# Antibody Fv design against the cellobiose transporter subunit IIA

The binder covered a mostly helical surface of the PTS cellobiose transporter subunit IIA from Aerococcus, where polar and acidic side chains lay beside a small hydrophobic patch. All structures and outcomes here were predicted by a model, and none was tested experimentally.

Target sequence: MKSSEVQQIAFQIILSSANGKTLAHDAIQLMKEDKFEEAEQKLEESNDAFIEAHNAQTELLQSYAGGEEIVMEIIMVHAQDHLMTGMSYRDMALELLEVYKRLANKD

Starting Fv: VH: EVQLQQSGPELVKPGASVKMSCKASGYTLDSPYVNWVKQSHGKSLEWIGRINTDNDNTFYNQKFKGKATLTVDKSSRTAHMELRSLTSADSALYFCVRPEDRFSIAFDYWGQGTTVTVSS VL: DILLTQSPAILSVSPGERVSFSCRASQSVIFDLHWYQQRTNGSPRLVIKYITKLVSGIPSRFSGSGSGTDFTLSINSVESEDIADYYCQQALLLPLTFGGGTKLEIK

The predicted pose of the binder on its target:
């Protein structure tokens, strides 16, 4: 796989991960306002963005396992950081949804 | 809608080889991958491997290395799977399957299947 | 290889009942869990992708849920056309693997 192809995949991962994180952050703000249906919609959109990023990474890893030579680029290392931290952020936003729902029900 | 057309049933003798085909009709798919799946007696599904139709790179399930060979005829846009040294264990229904999107690995499109019967 | 275990092997329900199909993975598959329906003498068709995403053209009575290693396909009001075998599939790691299937029967 050529360096330019690796860079294009990395760019996709970075953009989709940043979008996914922004959507998860927006969901948390909606939870603070007790807008739980809107928060859930934002988390669904966040999930779609991370699926896009994950798919790009998974195809690269499966091509590597299939014996394709992959030229490693520093931007791909950066892309992994975006994907991993963004997915963790979304996972935490999902837990916060349950916490905010329980707080709203107590009052 | 995309349809995957597979070659017809094959009745073959033990020790022979068989080559089946898979051709997409309709719209062009963004995914370059053609995958093959074996279904034994209507239940067990096993992934055989895949071929990237853009660069001919293949990946085989270890269970099928030496048994299956995947190729693509780019002029006819037809994928092929050859099974060699056939035994009764190879009697099954064989599907070609394709994702829609370049990075997707969900199998949106399934062929009708090719039945291989290895005569005893 | 990632093992997918489906249970039970057979579900028998009355028309209009809710039914759930279980799939358990031997390790996390992140997002890469898909569900297929196969009617007698037919090819499998994709019904749910990426755990929860309903495929275009599949009735809204189908839904998917789960995370990590435990996944569920649900039909909230079973119809006679839903008589089929149902398979889960992971697409995270090569080789791609399928569950053993669950047969849905109508009483």

Numbering is sequential along each chain. Binder residues are marked heavy or light, and all others belong to the target. Each variant was compared with the parent, the best design up to that point.

At the start, the light chain followed a target helix from Asp48 past Ile51, His54 and Asn55 to Gln62. The heavy chain lay over Asn55, Ala56, Glu59 and Gln62 and reached the residues just beyond.

## Heavy CDR2 and light CDR1

Heavy Arg50Ser/Asn57Glu made predicted binding much weaker. Heavy Arg50 had hydrogen bonded to target Gln62, while heavy Asn57 only grazed Glu68. The variant could not be placed reliably. Serine was probably too short to reach Gln62, and the new glutamate may have repelled Glu68.

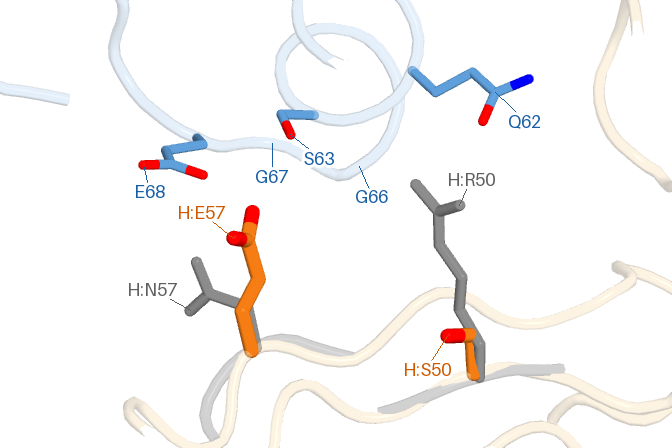
Heavy Arg50Ser/Asn57Glu laid onto the parent's pose near target Gln62 and Glu68, with old side chains gray, new ones orange and target residues blue. These views use one predicted model apiece and draw its polar contacts as dashes; the discussion ignores those that don't recur across predictions.

With light Asp32Gln, predicted affinity increased. The aspartate had hydrogen bonded to target His54, and glutamine bonded to both His54 and Asn55. Its longer, neutral side chain can donate as well as accept hydrogen bonds, which likely suited this polar stretch. The variant became the parent.

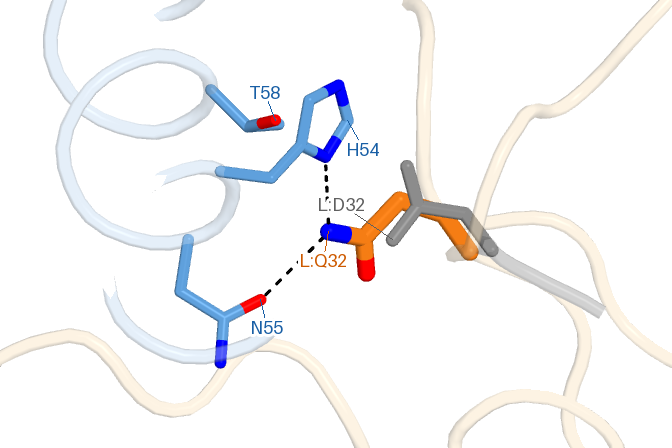
Light Asp32Gln with target His54, Asn55 and Thr58.

Light Phe31Asn sent computed binding sharply down. The ring had rested against target Phe50, Ile51 and His54, and without it the model found no dependable binding mode. A small polar amide was presumably poor cover for this largely hydrophobic patch.

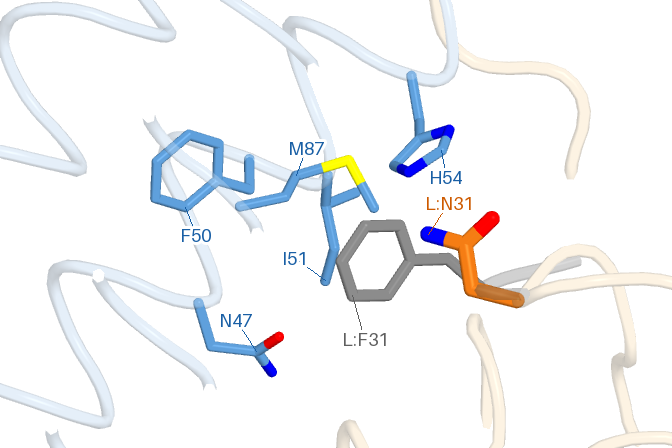
Light Phe31Asn with target Phe50, Ile51, His54 and Met87.

Heavy Phe59Met/light Ile30Glu came out ahead in the prediction. Heavy position 59 moved its contact from target Ala65 and Gly66 to Gln62 and Ser63. Light Glu30 stayed against His54 and added a hydrogen bond that isoleucine could not make. Either change could have contributed, and both were carried forward.

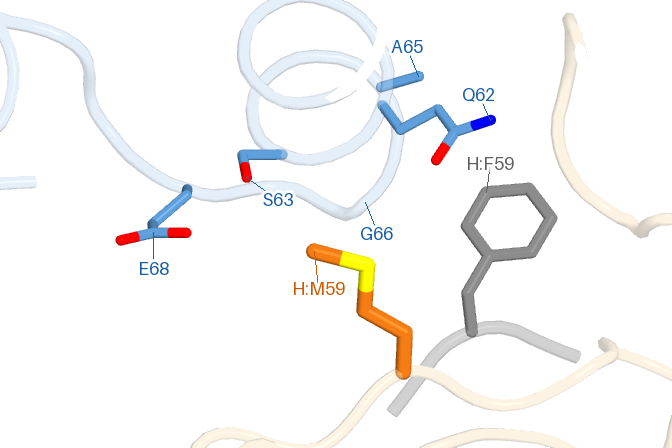
Heavy Phe59Met with target Gln62, Ser63, Ala65 and Gly66.

## The CDR3 loops and their neighbours

Light Leu93Val/Leu96Phe left predicted binding about the same. Both leucines had only brushed target Gln62. The valine did likewise, and the phenylalanine made fuller contact to no evident benefit. Neither was kept.

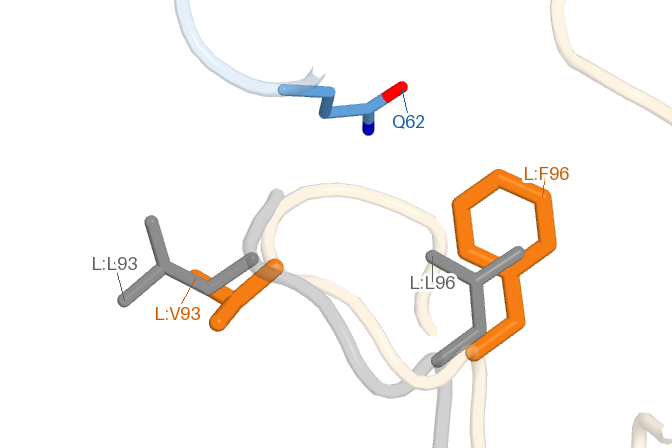
Light Leu93Val/Leu96Phe with target Gln62.

Heavy Arg102Ala/Phe103Arg/light Tyr50Phe was expected to hurt. The salt bridge to target Glu59 passed from heavy position 102 to 103, but the new arginine lacked the phenylalanine's contacts with Ile9 and Gln12. Light Phe50 also lost the tyrosine's hydrogen bond to Asn55, so several losses could explain the result.

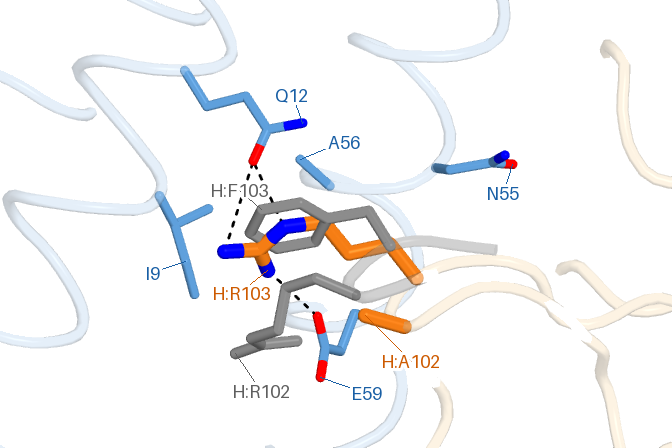
Heavy Arg102Ala/Phe103Arg with target Ile9, Gln12, Ala56 and Glu59.

Light Tyr50Phe alone also decreased predicted affinity. The ring still lay against target Ile51 and Asn55, but its hydrogen bond to Asn55 was gone, and some heavy CDR3 contacts shifted. Since the two side chains differ only by a hydroxyl, that bond appeared to matter.

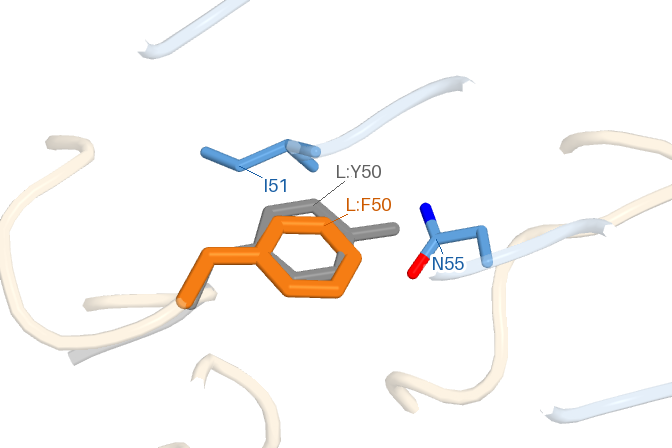
Light Tyr50Phe with target Ile51 and Asn55.

Heavy Ile105Ser made little difference to computed binding and was not kept. Isoleucine had leaned on target Asn55 and Thr58, whereas serine just skimmed Asn55. Hydrophobic bulk seemed dispensable over these polar residues.

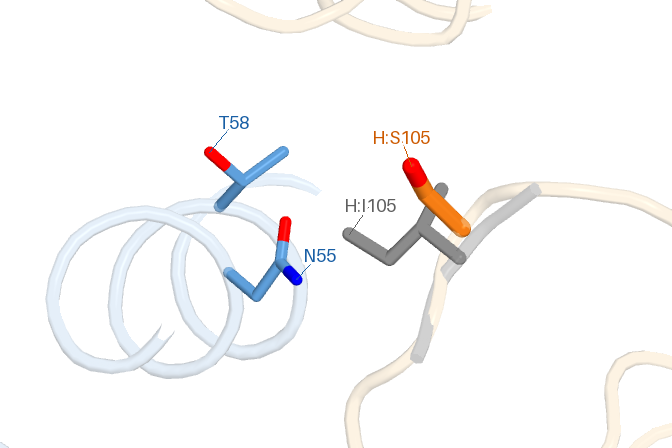
Heavy Ile105Ser with target Asn55 and Thr58.

Computed binding went up with heavy Ile105Thr/light Phe31Met/Leu93Phe, which became the new parent. Light Met31 still covered target Ile51 and His54, though not Met87. Heavy Thr105 and light Phe93 made only marginal contact. Nearby, light Gln32 gained a hydrogen bond to Thr58, while heavy Tyr33 lost its bond to Glu59. A small repositioning may have helped, but no single mutation could be credited.

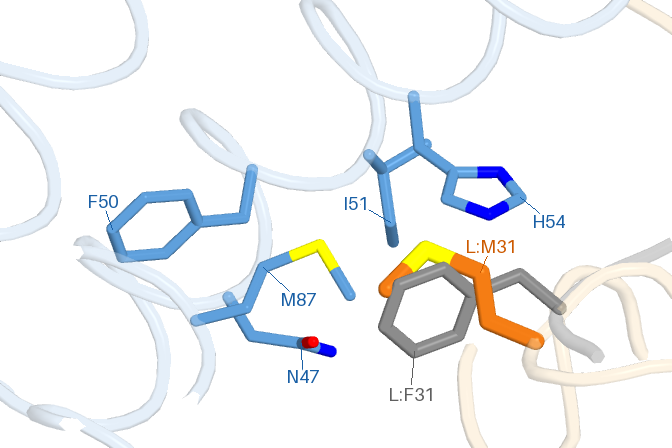
Light Phe31Met with target Phe50, Ile51, His54 and Met87.

## The helix from His54 to Gly66

Heavy Tyr33Gln/light Gln32Asn/Leu92Phe came out behind in the prediction. Light Asn32, a methylene shorter than glutamine, lost the hydrogen bonds to target His54, Asn55 and Thr58, and heavy Gln33 gave up a faint contact with Glu59. Light Phe92 kept its backbone bond to Gln62 and added contact with His54, Thr58 and Leu61. The lost hydrogen bonds probably outweighed that extra packing.

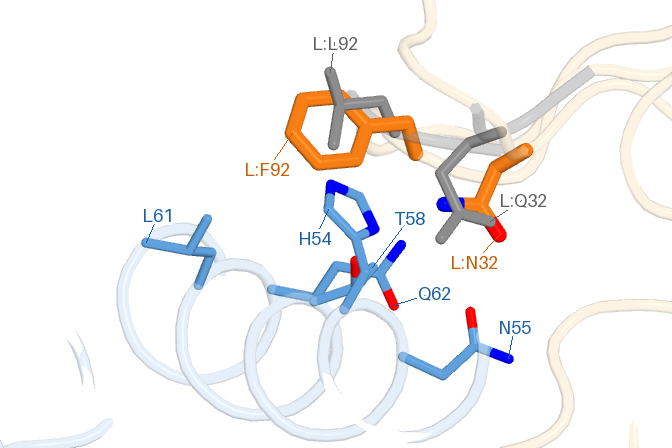
Light Gln32Asn/Leu92Phe with target His54, Asn55, Thr58, Leu61 and Gln62.

Predicted binding was far weaker for heavy Met59Phe/light Gln32Asp/Leu54Ser. Light Asp32 bonded only to target His54, and light Glu30 lost its own bond to that histidine, perhaps because the two carboxylates were crowded together. Heavy Phe59 settled against Gly66, while light position 54 had no lasting target contact in either form.

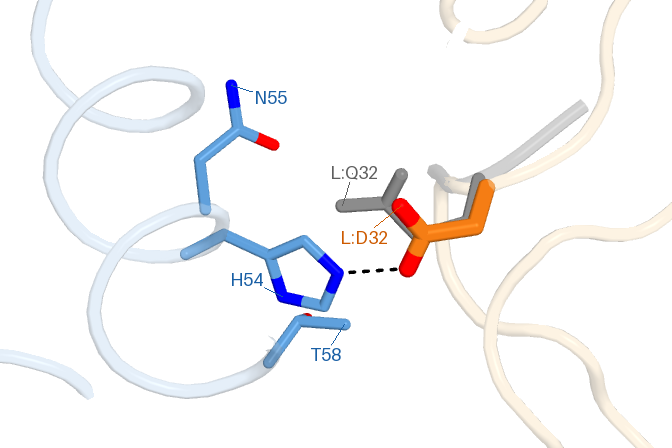
Light Gln32Asp with target His54, Asn55 and Thr58.

On its own, heavy Met59Phe left predicted affinity essentially unchanged, and the parent was retained. Glancing contacts with target Gln62 and Ser63 gave way to contact with Gly66. This pointed to the light mutations as the cause of the preceding drop. It also suggested that light Ile30Glu had supplied the gain when it was paired with heavy Phe59Met.

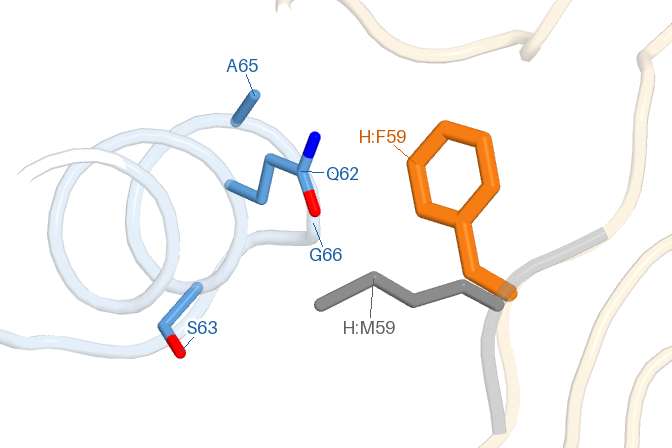
Heavy Met59Phe with target Gln62, Ser63 and Gly66.

Heavy Met59Asn/Phe103Thr finished level with the parent in the prediction and was set aside. Heavy Asn59 hardly reached target Gly66. Heavy Thr103 gave up the ring's packing against Ile9, Asn55, Ala56 and Glu59 but made a backbone hydrogen bond to Asn55. That bond and small gains elsewhere, including heavy Tyr33 bonding to Glu59, may have compensated.

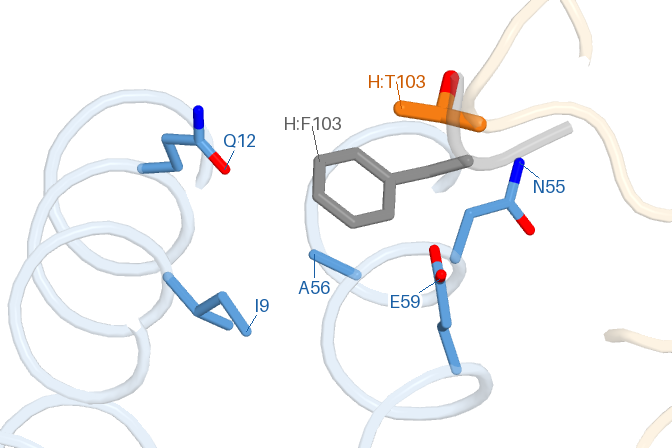
Heavy Phe103Thr with target Ile9, Asn55, Ala56 and Glu59.

## Around Ile51, Asn55 and Gln62

Light Tyr50Lys/Leu94Lys caused a large fall in predicted affinity. The tyrosine had covered target Ile51 and bonded to Asn55, and the leucine had sat against Gln62. No reliable complex emerged with the lysines. Although the target has acidic residues nearby, flexible charged chains were probably poor substitutes at these packing sites.

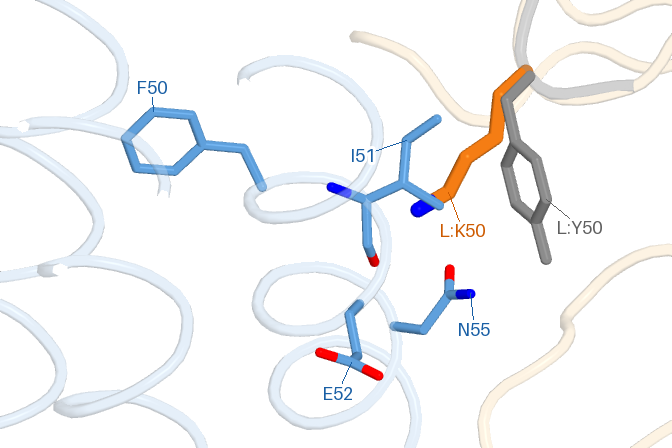
Light Tyr50Lys laid onto the parent's pose, with target Phe50, Ile51, Glu52 and Asn55.

Heavy Ser104Leu/light Tyr50Val fell far behind in the prediction. The model was again unsure where the Fv sat. Valine offered neither the ring nor the hydroxyl that light Tyr50 had presented to target Ile51 and Asn55. Leucine may also have been too bulky where heavy Ser104 had only just met Asn55.

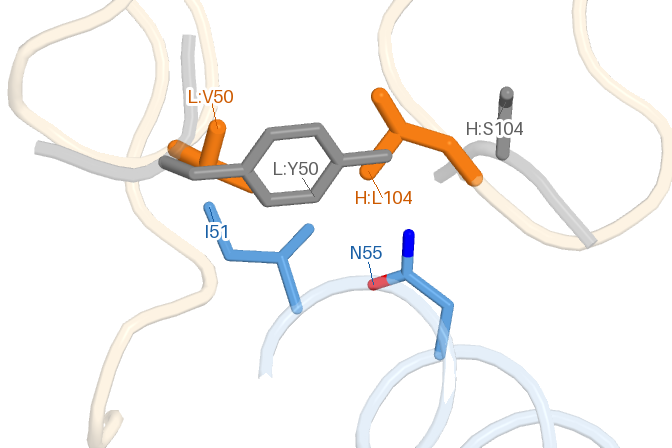
Heavy Ser104Leu/light Tyr50Val with target Ile51 and Asn55.

Computed binding dropped steeply with light Met31Phe/Gln32Asp. Light Phe31 regained contact with target Met87, but light Asp32 kept only the bond to His54 and lost those to Asn55 and Thr58. Phenylalanine had served in earlier parents, so the aspartate was the likelier cause.

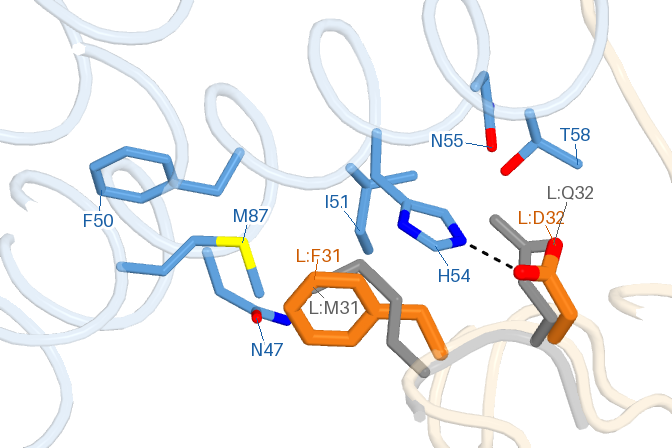
Light Met31Phe/Gln32Asp with target Ile51, His54, Asn55, Thr58 and Met87.

Heavy Tyr33Ala/Arg50Ser was expected to hurt badly. Neither small side chain stayed in touch with the target. Heavy Tyr33 had been only loosely near Glu59, whereas heavy Arg50 had hydrogen bonded to Gln62. Both variants carrying heavy Arg50Ser fared very poorly, which implicated the arginine, although it was never mutated alone.

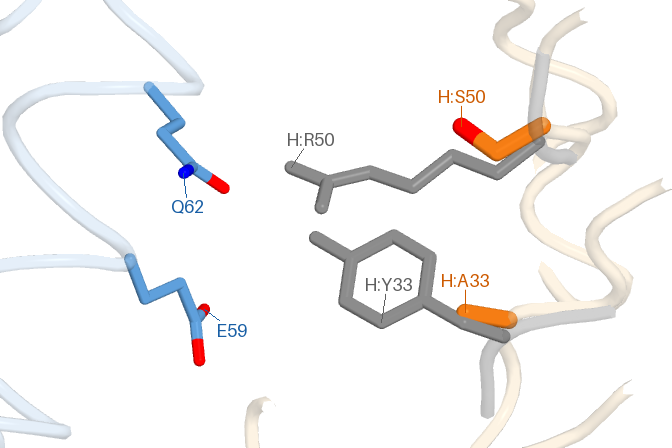
Heavy Tyr33Ala/Arg50Ser with target Glu59 and Gln62.

## The resulting interface

The best design carried heavy Phe59Met/Ile105Thr and light Ile30Glu/Phe31Met/Asp32Gln/Leu93Phe. Its predicted binding was much stronger than that of the starting Fv, and its interface was modelled with confidence.

Final Fv: VH: EVQLQQSGPELVKPGASVKMSCKASGYTLDSPYVNWVKQSHGKSLEWIGRINTDNDNTMYNQKFKGKATLTVDKSSRTAHMELRSLTSADSALYFCVRPEDRFSTAFDYWGQGTTVTVSS VL: DILLTQSPAILSVSPGERVSFSCRASQSVEMQLHWYQQRTNGSPRLVIKYITKLVSGIPSRFSGSGSGTDFTLSINSVESEDIADYYCQQALFLPLTFGGGTKLEIK

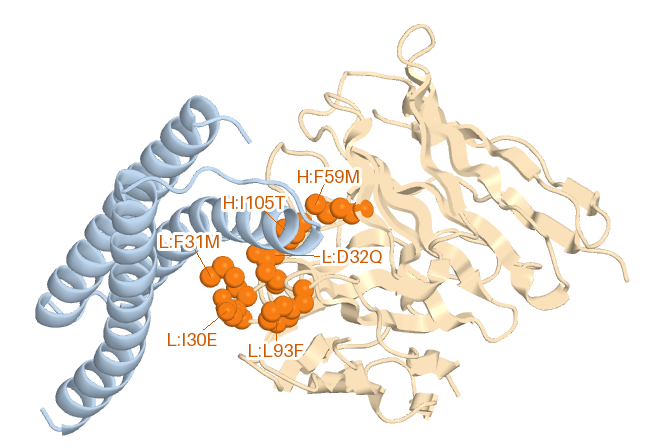
The final complex, with the target pale blue, the binder pale orange and side chains that differ from the start as orange spheres.

The predictions favored a binder that met target His54, Asn55 and Thr58 with polar side chains long enough to reach them, namely glutamine at light 32 and probably glutamate at light 30. Around Ile51 they favored a sizeable hydrophobic residue at light 31, methionine or phenylalanine, and tyrosine at light 50, whose hydroxyl bonded to Asn55.

At target Gln62, the favored arrangement kept heavy Arg50, light Leu94 and the backbone bonds from light Ala91 and Leu92. The salt bridge from light Lys53 to Asp48 was also retained, though never probed. Heavy 59 and 105, light 93 and possibly heavy 103 had more latitude.

The predictions argued against shortening light 32, placing a small polar residue at light 31, or removing the hydroxyl at light 50. With less certainty, since those mutations came in combinations, they also argued against truncating heavy Arg50 or putting lysines at light 50 and 94.